# Shaping a minibinder against a Streptomyces YcxB family protein

This site on a YcxB family protein from an unclassified Streptomyces poses a mixed chemical problem. A strand edge offers backbone hydrogen bonds, while the neighbouring surface interleaves hydrophobic side chains with charged and polar ones. A binder has to cover the greasy parts without burying polar groups unpaired.

Target sequence: MQRLVAWQGEYRTVVSPVGITTSSDHSTLIQKWSVLQGYRETRGHFVLLSRDPNIMCLEVLPKQGLSTADDVDRLRALLDRHSNRV

Starting binder, 92 residues: SEEEERREILKKFKKLIDEGRVKEEELENKTIEELKKLYSKILGEAYFEEVREALEEYFKEYSKGKGKVDEKQIKKLLAAHLGYGAEIIINN

Modelled complex:
Amino acid sequence: MQRLVAWQGEYRTVVSPVGITTSSDHSTLIQKWSVLQGYRETRGHFVLLSRDPNIMCLEVLPKQGLSTADDVDRLRALLDRHSNRV
Amino acid sequence: SEEEERREILKKFKKLIDEGRVKEEELENKTIEELKKLYSKILGEAYFEEVREALEEYFKEYSKGKGKVDEKQIKKLLAAHLGYGAEIIINN
């Protein structure tokens, strides 16, 4: 996976009804909601957890990466709609 | 331009300097690429413990100890998201 190597330019994550799409200058990865066990929220992050116990986590989404404070609430709502708080 | 880009990344450092996470002199004589890497490193270190604890608690509670925390992977994930220009978009 490209995100397991050195930083590779602009890194963009789109969270939508289809799942989580992460992209860089060199690759795109689409992870459907069905691969998530759920998410855990910290003070500064949403940590997206895999149904596969051999995978540490699918993604870490820092709240600082969102454009507005309302976007944090929107992301939490989308995660609650499509997955589980664990 | 490079001068505008340099100015914009230095603005991002102002909050970190005010919070004592980096000294202004540490930013001198660095290229734009060095500044971007330093910014990502400082933010990654500031959030690393929070994420590590969350994963350790999760694996204790929900995976019966089968998951493992890989600190290098946490640092890579944070650096990718906390780098200059990284963004998260919500499409409903």
């Amino acid at each position: 996976m490209q995100r397991l190597v050195a930083w590779q330019g602009e890194y963009r994550t789109v969270v939508s009804p289809v799942g989580i799409t992460t992209s860089s200058d060199h690759s795109t990865l689409i992870q459907k909601w069905s691969v998530l066990q759920g998410y855990r929220e910290t003070r500064g992050h949403f940590v997206l957890l895999s149904r596969d116990p051999n995978i540490m986590c699918l993604e870490v989404l820092p709240k600082q990466g969102l454009s507005t404070a309302d976007d944090v609430d929107r992301l939490r709502a989308l995660l609650d709609r499509h997955s589980n708080r664990v | 331009s490079e001068e505008e880009e340099r100015r914009e990344i230095l603005k991002k450092f102002k909050k970190l300097i005010d919070e004592g996470r980096v000294k202004e002199e540490e930013l001198e004589n660095k290229t734009i690429e060095e500044l971007k890497k330093l910014y990502s490193k400082i933010l990654g270190e500031a959030y690393f413990e929070e994420v590590r604890e969350a994963l350790e608690e999760y694996f204790k509670e929900y995976s019966k100890g089968k998951g493992k925390v890989d600190e290098k992977q946490i640092k890579k994930l944070l650096a990718a998201h906390l780098g200059y220009g990284a963004e998260i978009i919500i499409n409903n």

All structures and binding changes here were computed, not observed in an experiment.

In the starting model, binder helices 2 and 3 lay across the target's sheet, and the binder's terminal strand paired with target Y11, T13 and V15. Each set of replacements was made in the binder, starting from the best design so far.

Design 1. The predicted affinity conferred by E to Y at position 50, L to S at 77 and I to F at 88 trailed far behind the start. Binder E50 had hydrogen-bonded to the target's T42–H45 turn, L77 had covered target V60, and I88 had nestled among target L61, P62, G65 and L66. No reliable pose emerged, so lost hydrogen bonds, reduced burial and crowding all remained possible causes.

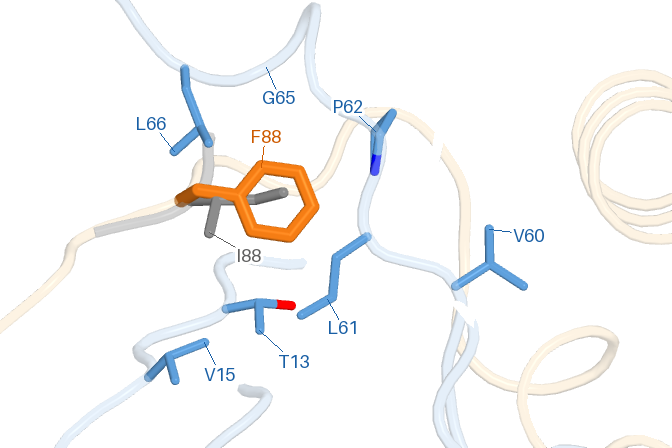
I to F at position 88 near target L61, P62 and L66, with the old side chain gray, the new one orange and target residues blue. Dashes in these pictures mark polar contacts in a single prediction; some don't hold up in repeat predictions, and the text doesn't count them.

Design 2. The binder was altered by Y to F at position 58 and A to S at 79, and its modelled grip loosened relative to the start. On helix 2, F58 kept target L49 and V86 but traded R40 for Q37. S79 lost alanine's faint contact with target W7. The tyrosine hydroxyl may help seat the ring beside the arginine, though neither replacement was tested alone.

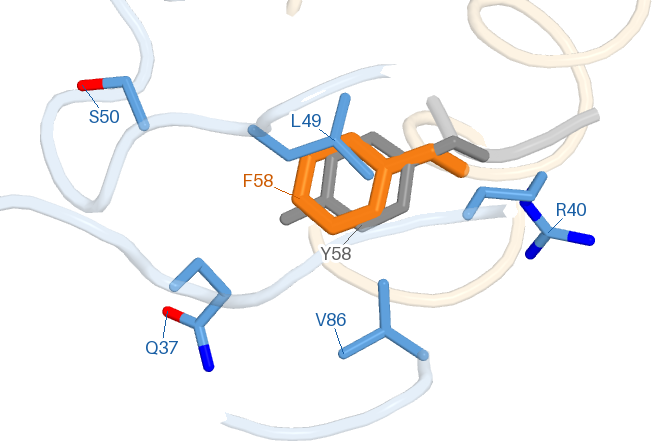
Y to F at position 58, with target Q37, R40, L49 and V86.

Design 3. Given V to K at position 51, G to A at 85 and I to L at 88, the variant was expected to fall far short of the start. Binder V51 had rested on target H45 and V60, where lysine would plausibly bury a charge. Loop residue G85 had grazed target E10 and Y11, and I88 had filled the hollow by target L61. The new complex was too uncertain to separate these effects.

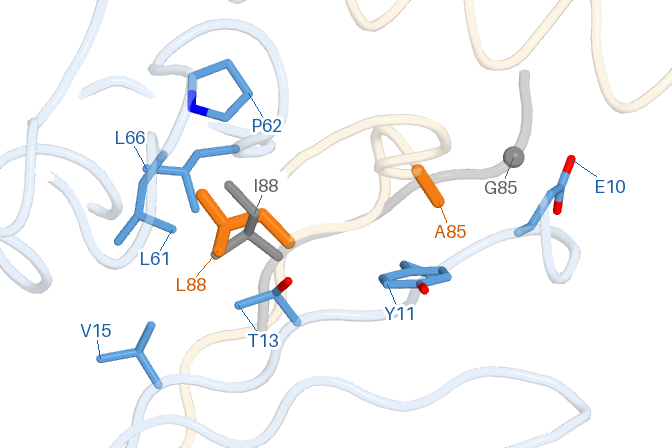
I to L at position 88 and G to A at 85, with target E10, Y11, L61 and L66.

Design 4. With Y to L at position 47 and H to Y at 81 in place, the binder was predicted to underperform the start badly. Binder Y47 had hydrogen-bonded to target Q64, and H81 to target E59 and the V60 backbone. Leucine's side chain cannot make such bonds, and tyrosine cannot copy histidine's geometry, which may explain why no dependable pose was found.

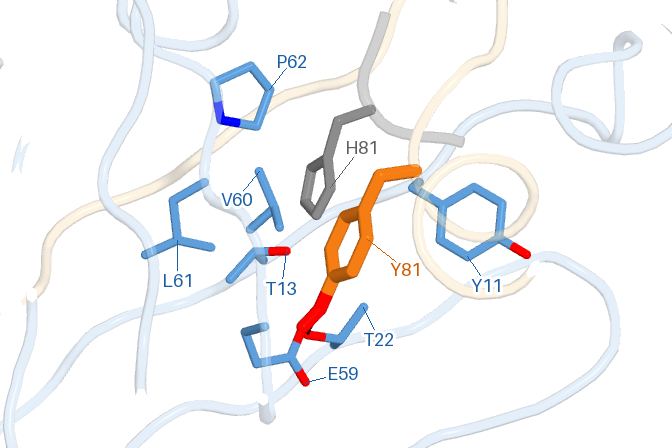
H to Y at position 81, with target Y11, E59, V60 and P62.

Design 5. The computed affinity after E to M at position 50, E to L at 61 and E to D at 87 lay far below that of the start. These glutamates had respectively engaged the target's T42–H45 turn, R40 and R12, the latter two through salt bridges. Removing or shortening the acidic side chains probably disrupted that pairing, although the variant's placement was uncertain.

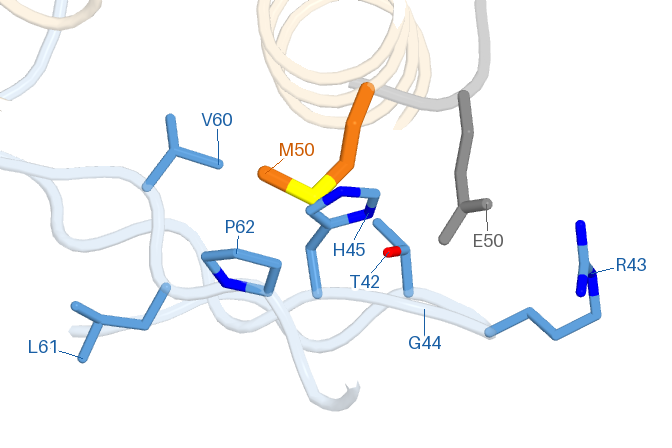
E to M at position 50, laid onto the earlier pose, with target T42, R43, G44 and H45.

Design 6. Replacing Y with W at position 47 and A with S at 86 tightened the predicted grip over the start. On helix 2, W47 gave up tyrosine's hydrogen bond to target Q64 but spread across H45, P62 and Q64. Strand residue S86 settled against target Y11, which alanine had only brushed, and binder L78 reached target V60. Broader packing plausibly outweighed the lost bond. Both replacements were carried forward.

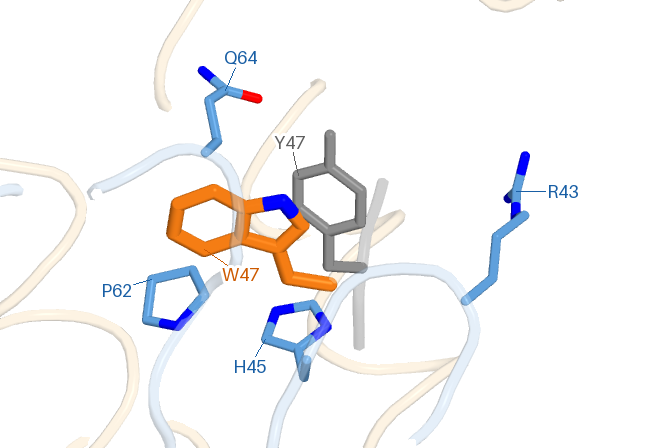
Y to W at position 47, with target H45, P62 and Q64.

Design 7. Given L to F at position 43, K to F at 68, V to S at 69 and A to L at 80, binding was expected to fall far short of design 6. Binder L43 had lightly touched target Q64, loop residues K68 and V69 had skimmed target M56, and A80 had met target Y11. Without a trustworthy new pose, these modest contacts did not explain the loss.

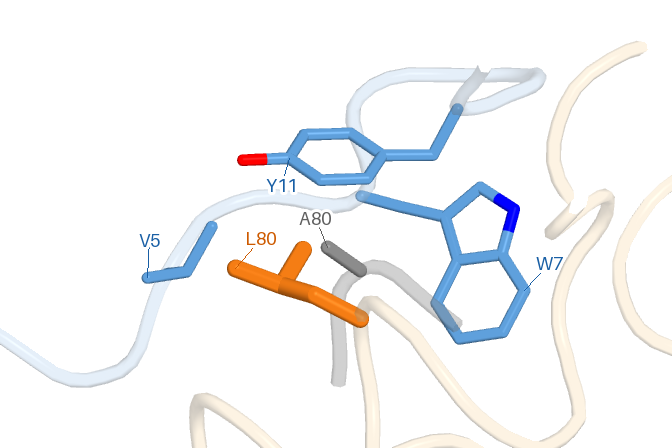
A to L at position 80, with target V5, W7 and Y11.

Design 8. With E to Y at position 19, K to L at 75, A to F at 79 and G to Y at 85, the modelled binder greatly underperformed design 6. Binder K75 had leaned on target L4, A79 had shared a backbone hydrogen bond with target W7, and G85 had grazed target Y11, while E19 had no stable contact. Large rings may have obstructed the backbone's close approach, but no pose was secure enough to tell.

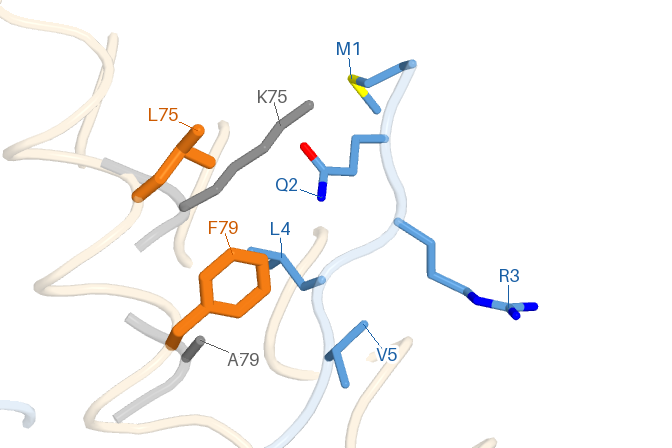
A to F at position 79 and K to L at 75, laid onto the earlier pose, with target M1 through V5.

Design 9. The predicted affinity conferred by L to K at position 43 and Q to F at 73 trailed that of design 6. Position 43 stayed at the fringe of target Q64, while helix 3 residue 73 left target M56 for R3. Binder L55 also lost target M56, and W47 lost target P62. New packing by binder L77 and H81 apparently did not compensate.

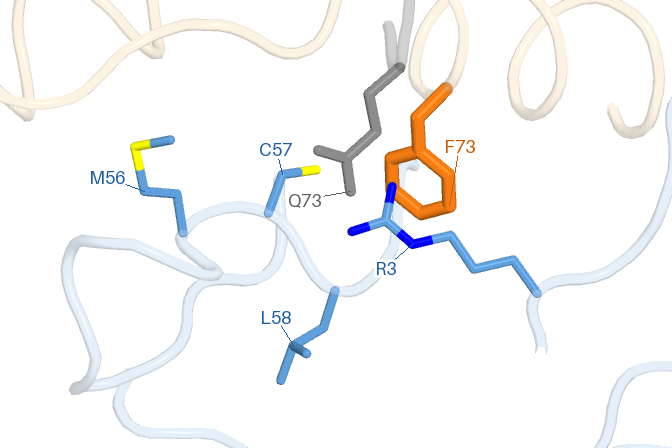
Q to F at position 73, with target R3, M56 and C57.

Design 10. The binder was altered by L to F at position 43, A to G at 54 and F to N at 59, loosening its computed grip relative to design 6. F43 met target Q64 more fully, G54 stayed marginal by target R40 and T42, and N59 still touched target M56. However, binder Q73 and I74 lost that methionine. Poorer hydrophobic cover, or glycine destabilizing helix 2, could account for the decline.

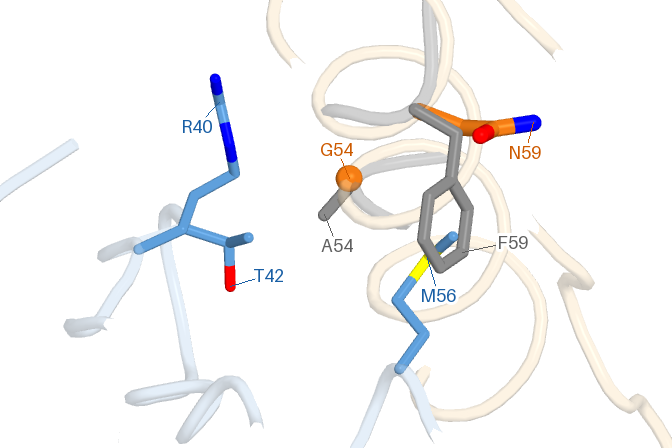
A to G at position 54 and F to N at 59, with target R40, T42 and M56.

Design 11. Given Y to F at position 58, K to V at 75 and I to L at 88, the variant was expected to bind far more weakly than design 6. F58 again left target R40, and V75 lost target L4. L88 kept most of isoleucine's neighbours but lost the backbone hydrogen bond to target G65, suggesting that side-chain branching matters here. Binder W47 also slipped off target P62 and Q64.

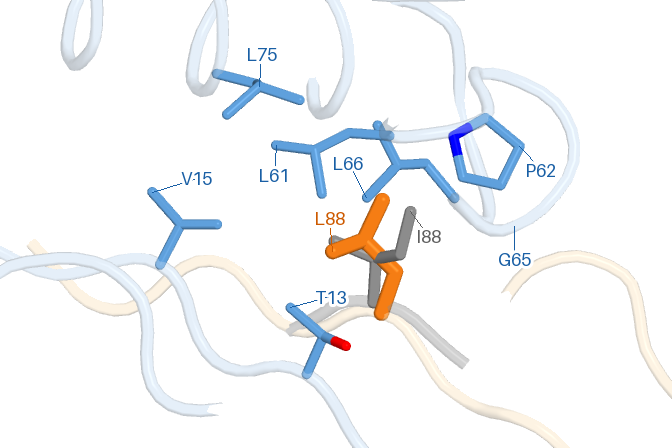
I to L at position 88, with target T13, L61, P62, G65 and L66.

Design 12. With L to H at position 43, Y to E at 58, Q to D at 73 and L to K at 77, the binder was predicted to underperform design 6 severely. In a shifted pose, H43 hydrogen-bonded to target Q64, and E58 took over binder E61's salt bridge to target R40. However, position 58 lost target L49 and V86, D73 lost target M56, and K77 moved from target V60 to E59. The new polar contacts seemed a poor exchange for hydrophobic packing.

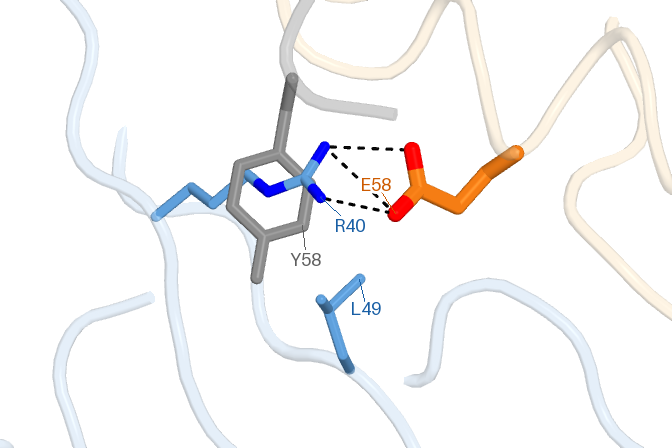
Y to E at position 58, with the old binder laid onto the new pose beside target R40 and L49.

Design 13. The modelled affinity after V to E at position 69, L to Y at 77 and N to S at 91 was far below that of design 6. Binder V69 had bordered target M56, L77 had covered target V60, and N91 had lain along target V14 and V15. The variant could not be placed reliably. Like designs 1 and 12, it suggested that position 77 prefers leucine, though other replacements always came along.

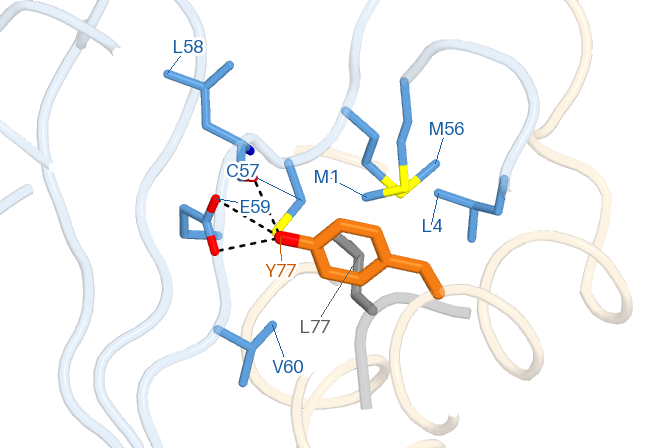
L to Y at position 77, with target M56, C57, E59 and V60.

Design 14. Changing G to K at position 67, L to I at 78 and I to V at 90 tightened the predicted grip over design 6. Unlike glycine, K67 reached from its loop to target P53 and hydrogen-bonded to its backbone, while binder V69 and D70 closed on target M56. I78 lost target V60, and V90 lost target L66 and D71 but kept R74 and L75. The loop therefore seemed the likeliest source of the gain, though it was not isolated. All three replacements were kept.

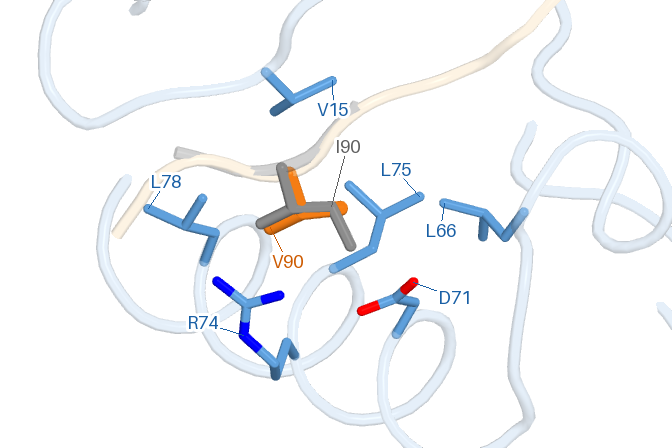
I to V at position 90, with target L66, D71, R74 and L75.

Design 15. Given K to E at position 37, S to I at 40, K to E at 72 and A to L at 80, the variant was expected to surpass design 14. On helix 3, L80 added target W7 to alanine's contact with Y11, and binder A79 and G85 gained backbone hydrogen bonds to those same residues. I40 and E72 only grazed target A6 and Q2 respectively, and E37 had no lasting contact. The replacements shared the credit, and this became the best design so far.

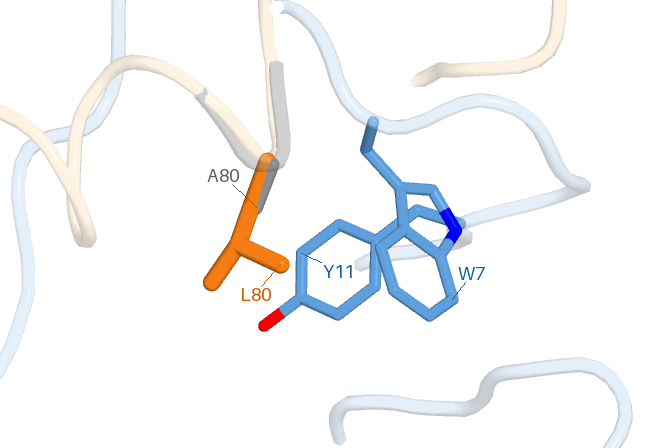
A to L at position 80, with target W7 and Y11.

Design 16. With I to Y at position 78 and G to N at 83, the binder fell well below design 15 in predicted binding. There, I78 had touched target L4 and V60, whereas Y78 met L4 and V5. N83 lost glycine's light contact with target A6 and W7. Binder L43 and W47 also left target Q64, and binder R21 approached the like-charged target R43, so the added bulk may have disturbed the wider fit.

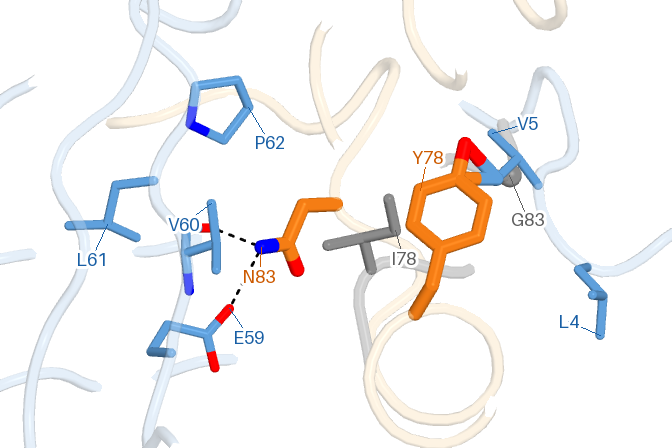
G to N at position 83 and I to Y at 78, with the old binder laid onto the new pose near target L4, V5 and V60.

Design 17. The computed affinity conferred by W to T at position 47 and V to F at 90 trailed design 15 by a wide margin. T47 hydrogen-bonded to target H45 but no longer covered P62 or Q64, and binder E50 lost its bond to the target R43 backbone. F90 added target V15, L66, D71 and L78. That extra packing either introduced strain or, perhaps, simply could not offset losing the tryptophan.

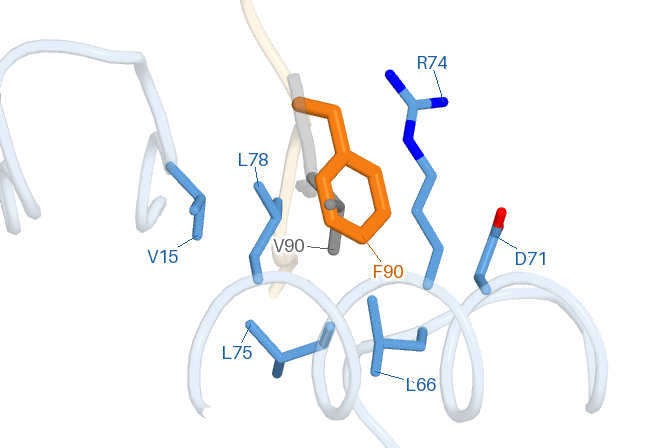
V to F at position 90, with target V15, L66, R74, L75 and L78.

Design 18. The binder was altered by I to V at position 42 and L to A at 80, leaving its predicted grip about level with design 15. Position 42 had no steady target contact either way, and A80 kept target Y11 while losing W7. This suggested that leucine's extra reach was not essential to the earlier gain. Neither replacement was carried forward.

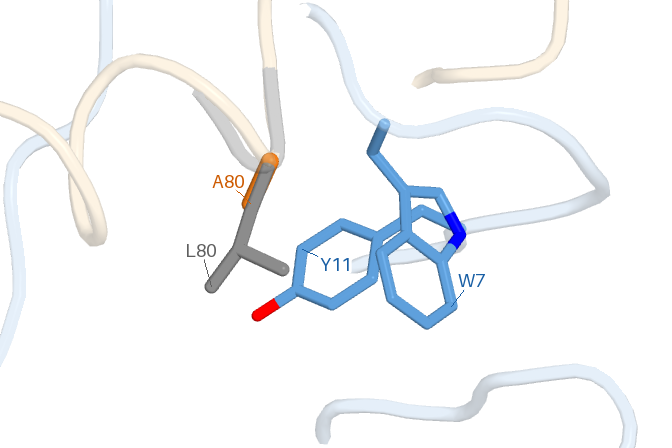
L to A at position 80, with target W7 and Y11.

Design 15 was the best overall, with predicted binding far better than the start. It combined W47 and S86 from design 6, K67, I78 and V90 from design 14, and its own E37, I40, E72 and L80.

Final binder: SEEEERREILKKFKKLIDEGRVKEEELENKTIEELKELYIKILGEAWFEEVREALEEYFKEYSKGKKKVDEEQIKKLIALHLGYGSEIIVNN

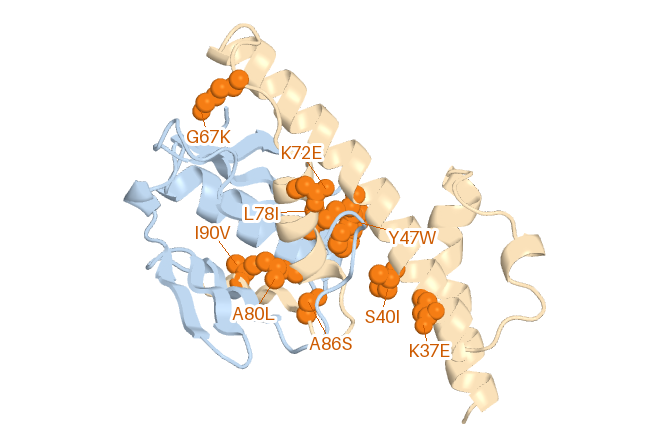
The final complex, with the target pale blue, the binder pale orange and side chains that differ from the start as orange spheres.

Because replacements always came in groups, the preferences at single positions are inferences. On binder helix 2, the predictions favored a broad aromatic at 47 over target H45, P62 and Q64, glutamate at 50 for the T42–H45 turn, and hydrophobic residues at 51, 55 and 59. Tyrosine at 58 and glutamate at 61 suited the area around target R40. On helix 3, they favored aliphatic residues at 77 and 78 near target V60 and histidine at 81 beside target E59, while 80 accepted alanine or leucine.

The favored models also had a loop reaching target P53 through lysine at 67 and covering target M56. Binder residues 87 to 91 paired with the target's strand edge, with glutamate at 87, isoleucine at 88 and valine sufficient at 90. The predictions disfavored combinations that put charge on hydrophobic patches, stripped paired polar groups, or added large rings at closely fitted positions such as 77 to 79, 85 and 88.